# Editing a nanobody against an NAD-binding protein

The target is an NAD-binding protein from Alphaproteobacteria, possibly a single domain of it. The site is a mostly helical patch, with an adjoining loop, that mixes greasy and charged side chains.

Target sequence: MGQMVKVINNLMSVTALSIASEALVLATKAGLDPDILIEIVNSGSGSSNATMTKIPKFVLTRSFDFGFSIGLSAKDIRLCLEESDALGVPMIVGGAVRQLLTVAKSDLGADADLTEIIKPIEDWAGVTVAGGKARG

The binder is a 120-residue nanobody, numbered straight along its chain rather than by an antibody scheme.

Starting sequence: DVQLVESGGGLVQAGGSLGLSCAASGTDISEKRMGWYRQAPGKQREMVATSYADVLSIYADSAKGRFTISRDNAKNTVYLQMNSLKPEDTAVYYCNYRRYTSKGEFEDYWGQGTQVTVSS

Here is the predicted structure of the unmutated complex.
């Protein structure tokens, strides 16, 4: 029961990071300042632990030192989705997140920091998401 | 050691088709990023297609709709099917495997390349 709560929490956490990463790439491609976007999002209903902590601390700074690997996250998400299938709970959004993690793992390797999942998305769009301090 | 061996190149008339193969050894490609690149005389090597495991394939604009990357994981082989070939597709085609080796760094493995020549 504790293991189930952990993998559900991790699925929800990675989902928030995944969609925030895509949104930041979109916003940057559209010419928006990612610092300003995150500030606005955190004042509204789009806020999440990812937009409040992981993004400003590890992504906008480009430090990517959150300390949890893509490989461990991909394993947790796979286990969560296997259990959801066994219990008859279809997971459309979770399935898409698992696919993004598989892509990121194939690109960056299992040991890459989880916050680096933005990097393949950046590559596809041809932009780099960075806060004003990281832009230098 | 990782080795990539391309085959299937040759001379083809414009509008024709050609299938390239890349046999990999020394690594299991099933969960890896594999790709096809090309280099025309006097130009930089450029991405043609990238396959991320069996989940996603990304193509250069010049290849979209004409080329298809695929893989047979049981044979540890990557393919590039090239249709509607144009003279501008003339190049040496290289199979690629990219491997993460340390913090923020990765290594590219290349085959020896296979020549594709498209005559007008």

Every structure and outcome here is a computed estimate, and none has been measured. Each candidate is built on the best design so far and compared with it. Edits always refer to binder residues.

Candidate 1 is E31S + Y100M. Binder E31, in CDR1, forms a salt bridge with target K105, while Y100, in CDR3, rests on target L108 and hydrogen-bonds to E116. The pair is predicted to be very unfavorable for binding. The candidate has no reliable placement on the target. Serine gives up the charge and methionine the ring and hydroxyl, but we can't tell which loss matters.

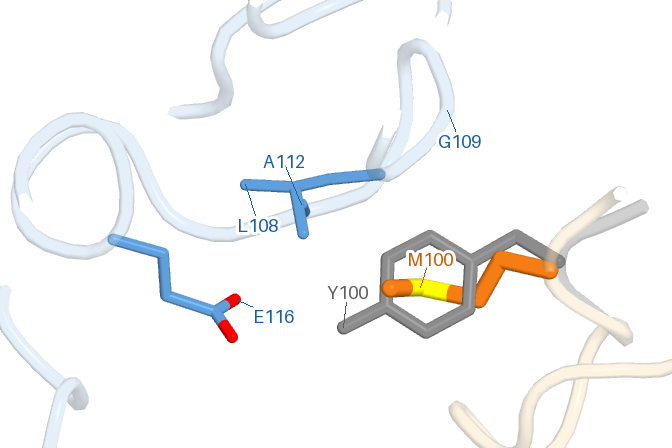
Y100M near target L108, G109, A112 and E116, with the old side chain in gray, the new one in orange and the target's residues in blue. In every panel, a dashed line is a polar contact in that particular model; the text goes by what most predictions agree on, which may be fewer bonds.

Candidate 2 is I58F, in CDR2, where the isoleucine lies against target W124. Our model suggests that the edit has little effect on recognition of the target. Phenylalanine touches the same tryptophan, so one hydrophobic side chain seems to stand in for another. The starting design stays.

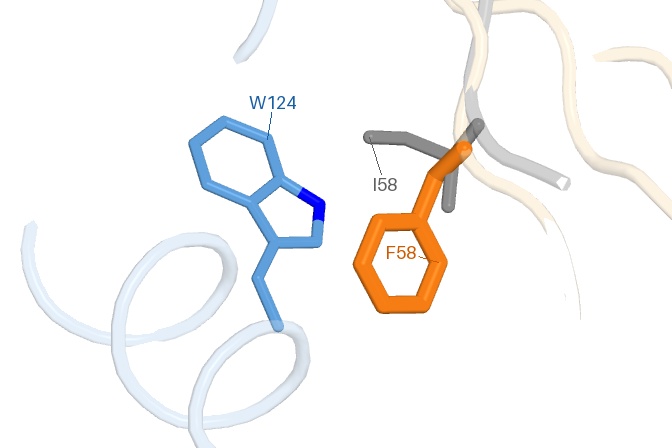
I58F beside target W124.

Candidate 3 is L56M. This CDR2 leucine sits against target V103 and W124. Note that the edit is expected to leave the complex about as strong as before. Methionine keeps both contacts, as suits a similarly sized greasy residue, and the edit is not adopted.

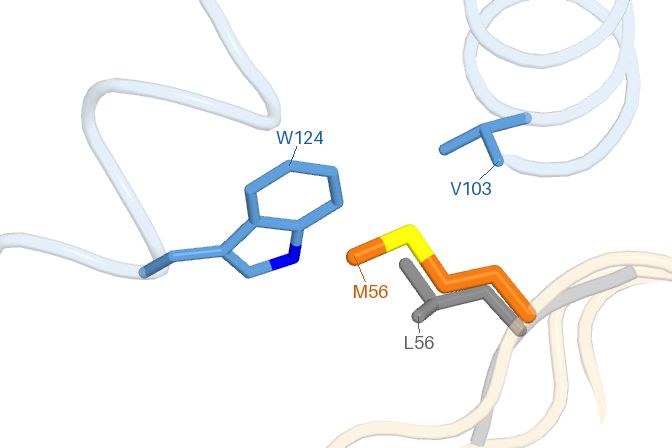
L56M with target V103 and W124.

Candidate 4 is E31D + I58V, shortening both the binder's partner for target K105 and one of its contacts with W124. With these edits, predicted recognition continues much as before, and the starting design stays. D31 loses the salt bridge and only grazes target S106. V58 still reaches W124, though binder V55 slips off target V103. The bridge to K105 therefore looks dispensable, at least in this combination.

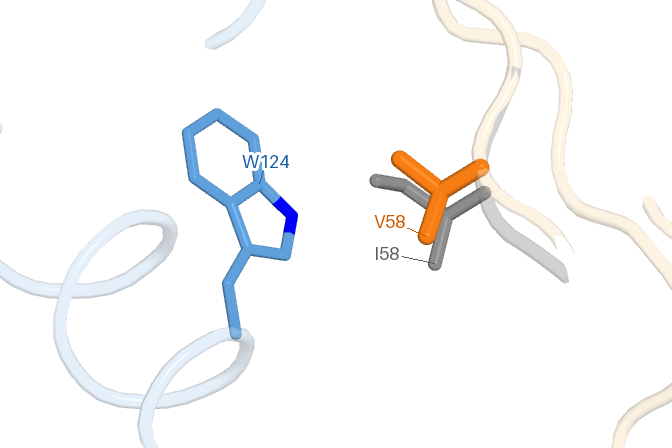
I58V beside target W124.

Candidate 5 is R33Y. This CDR1 arginine lies against target D107 and forms a salt bridge with it. The edit is computed to be strongly unfavorable for binding. No convincing complex emerges. Tyrosine has no positive charge to offer the aspartate, and its rigid ring may fit poorly where a flexible chain used to lie.

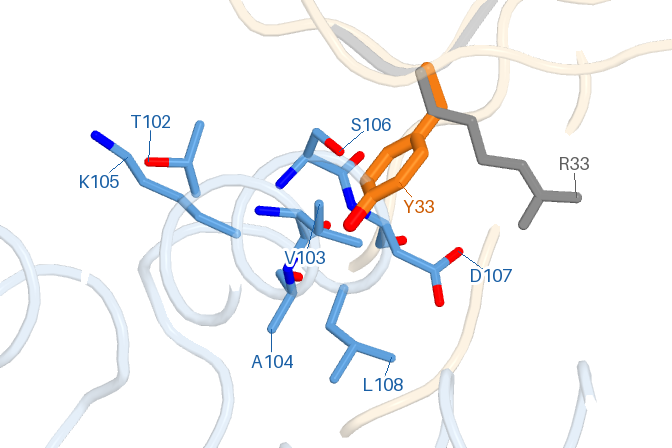
R33Y overlaid on the earlier design's pose, with target T102 through L108.

Candidate 6 is A53N, at a CDR2 alanine that just brushes target T102 and S106. Our model suggests that the edit severely hinders recognition. The binder's placement becomes uncertain, leaving no new contacts to read. Perhaps there is room for little more than a methyl group here, or asparagine changes the shape of the loop.

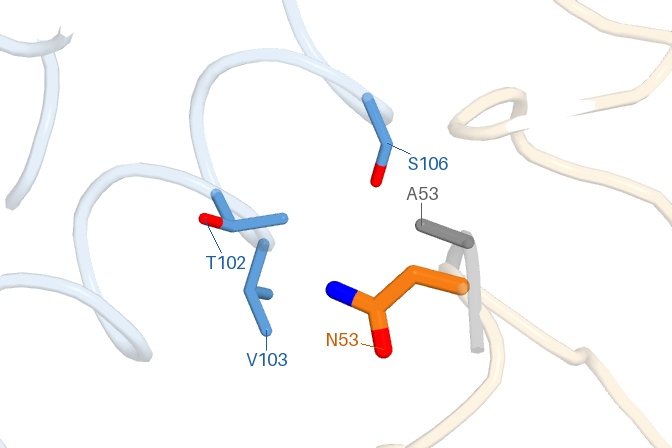
A53N overlaid on the earlier design's pose, with target T102, V103 and S106.

Candidate 7 is F106R, at a CDR3 position with no consistent contact with the target. The edit is expected to strengthen the complex, and it becomes part of the best design so far. The new arginine makes no lasting contact either. Instead, binder R98 gains salt bridges to target D107 and D123, and binder V55 gains a backbone hydrogen bond to target Q99 while losing touch with V103. The benefit appears indirect, possibly through a shift in CDR3 that presents R98 to the acidic residues.

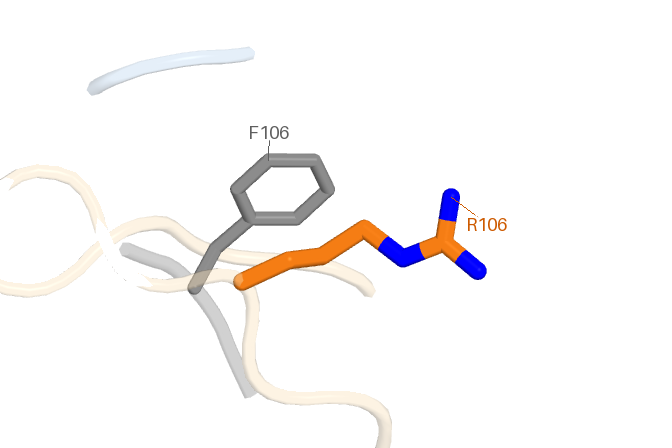
F106R with the earlier binder overlaid on this candidate's pose and no target residue close enough to draw.

Candidate 8 is L56M + I58F, now on top of F106R. Binder L56 touches target V103 and W124, and I58 touches W124. Should both edits be made, recognition is predicted to improve, so both are carried forward. The new residues have the same partners as the old ones, and the contacts don't explain the gain. Each edit alone was neutral in the starting design. They may fit around W124 better as a pair, or they may depend on F106R.

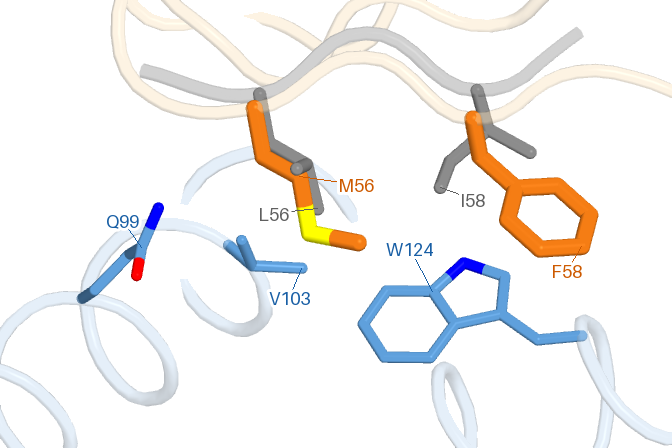
L56M + I58F with target Q99, V103 and W124.

Candidate 9 is R98F, replacing the CDR3 arginine that forms salt bridges with target D107 and D123. The edit is predicted to be highly unfavorable for binding. The model finds no trustworthy pose. A likely reason is that a nonpolar ring cannot pair with either carboxylate.

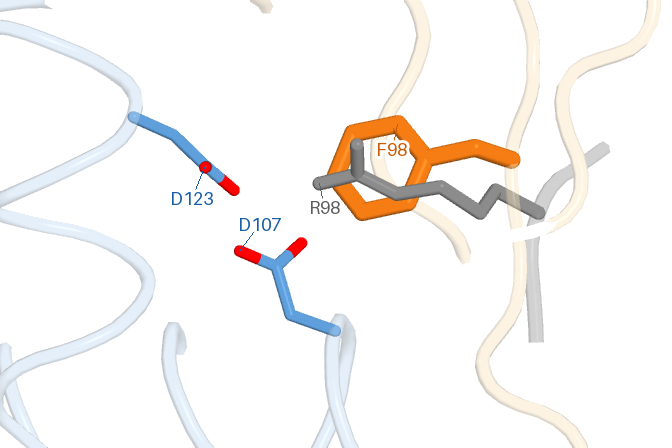
R98F with target D107 and D123.

Candidate 10 is K32S, at a CDR1 lysine that only skims target S106. Our model suggests that the edit enhances recognition, and it joins the best design so far. Serine also only skims S106, but other contacts shift. Binder R33 now lies against S106, though their backbone-to-backbone hydrogen bond is gone. Binder R98 and Y100 each gain a hydrogen bond to the backbone of target D107, and R98 gives up its bridge to D123. The smaller residue may let the loops settle more closely around D107.

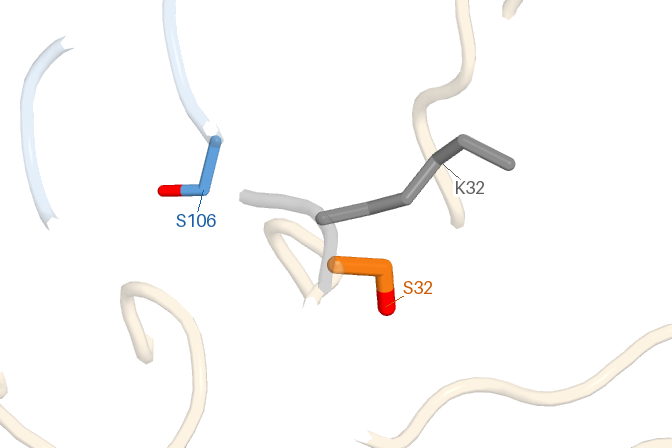
K32S beside target S106.

Candidate 11 is V55I. This CDR2 valine contacts target Q99 and T102 and makes a backbone hydrogen bond to Q99. The edit is expected to leave the strength of the complex essentially unchanged. Isoleucine reaches V103 as well, but the hydrogen bond disappears. The two changes may cancel, and valine stays.

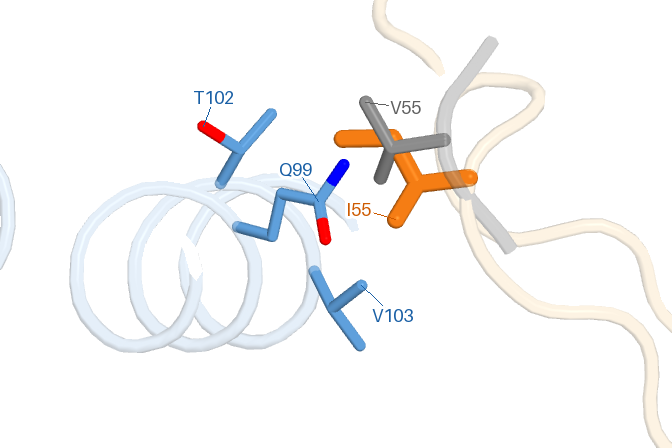
V55I with target Q99, T102 and V103.

Candidate 12 is R33T. The arginine now rests on target S106 and D107 and still forms its salt bridge with D107. With this edit, predicted recognition deteriorates sharply. Threonine hydrogen-bonds to both the side chain and backbone of S106, and binder V55 regains target V103, but position 33 no longer engages D107. Neutral hydrogen bonds apparently cannot replace a long, charged side chain here.

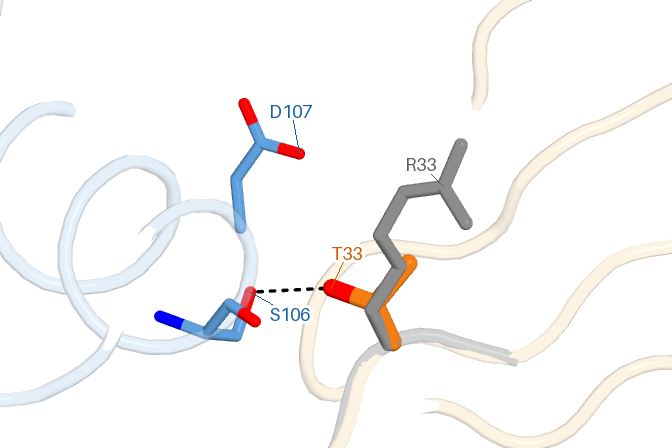
R33T with target S106 and D107.

Candidate 13 is R33T + R98T. Both arginines form salt bridges with target D107, with R33 also touching S106 and R98 also bonding to the D107 backbone. The pair is computed to be very unfavorable for binding. T33 again bonds to S106, while T98 makes no persistent contact. Binder R106 picks up a hydrogen bond to the D107 backbone, which seems poor compensation for two salt bridges. Since R33T alone is already so costly, we can't judge what R98T adds.

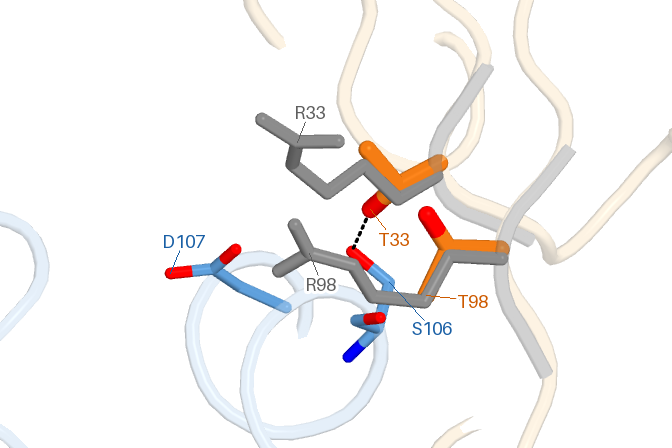
R33T + R98T with target S106 and D107.

Candidate 14 is Y52N. This CDR2 tyrosine contacts target V103, D107 and W124 and hydrogen-bonds to W124. Our model suggests that the edit greatly hinders recognition. The candidate has no dependable binding pose. Asparagine can form hydrogen bonds, but it probably lacks the reach and flat surface to span these three residues.

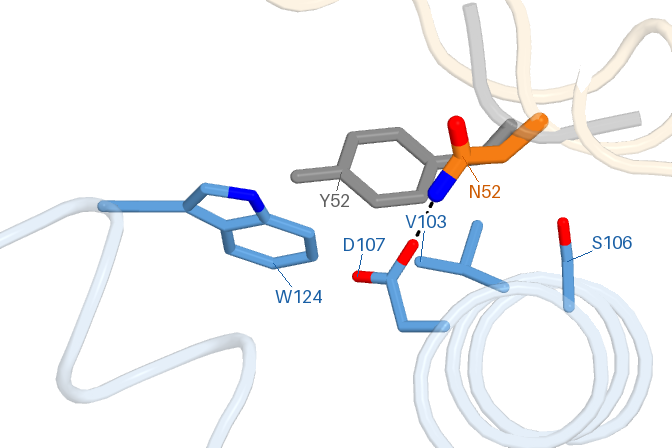
Y52N with target V103, S106, D107 and W124.

Candidate 15 is R33Y again, this time in a binder with four adopted edits, where R33 touches target S106 and pairs with D107. The edit is expected to weaken the complex substantially. As before, the binder cannot be placed with confidence. Both a large and a small neutral residue fare badly here, which points to the lost charge as a shared cause.

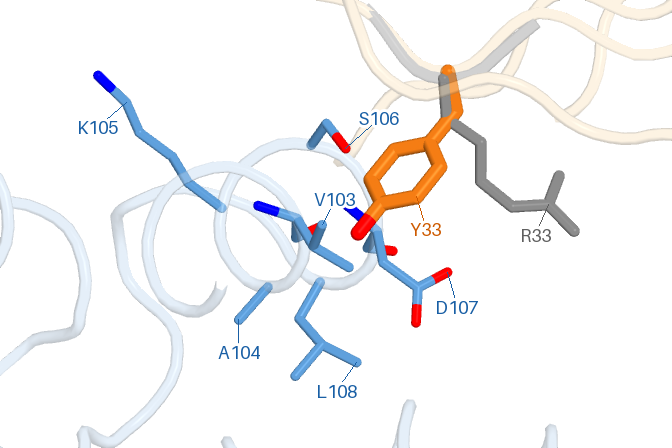
R33Y overlaid on the earlier design's pose, with target V103 through L108.

The best design overall is candidate 10, which carries K32S + L56M + I58F + F106R. It is predicted to bind far better than the starting design, although confidence in its modelled interface is only moderate.

Final sequence: DVQLVESGGGLVQAGGSLGLSCAASGTDISESRMGWYRQAPGKQREMVATSYADVMSFYADSAKGRFTISRDNAKNTVYLQMNSLKPEDTAVYYCNYRRYTSKGEREDYWGQGTQVTVSS

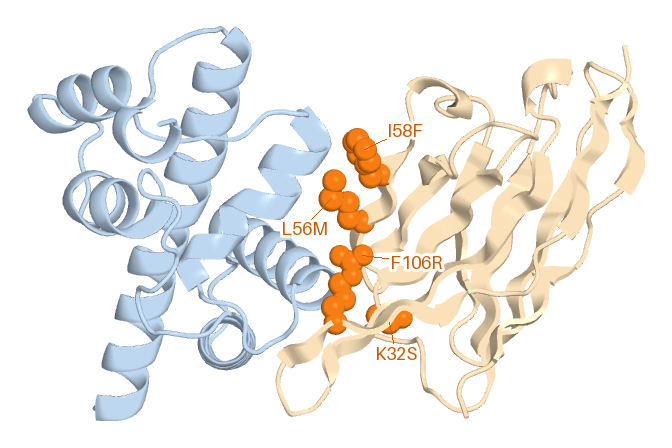
The whole final complex, with the target in pale blue, the binder in pale orange and the side chains that differ from the start as orange spheres.

So what does this target want from a binder? The predictions favor positive charge around target D107, supplied by arginines at binder positions 33 and 98. Binder Y100 adds hydrogen bonds to the backbone of target D107 and L108 and covers D107 through G109, though it was never edited alone.

Next door, target V103 and W124 suit hydrophobic side chains. The predictions favor tyrosine at binder position 52, for its ring and its hydrogen bond to W124, with methionine at 56 and phenylalanine at 58 as a pair. Valine and isoleucine serve about equally at 55, against target Q99 and T102.

Away from the main contacts, the model prefers serine to lysine at binder position 32 and arginine to phenylalanine at 106, apparently for how they position other residues. The edits it argues against are those that neutralize R33 or R98, shrink Y52 to asparagine, enlarge A53 to asparagine, or combine E31S with Y100M.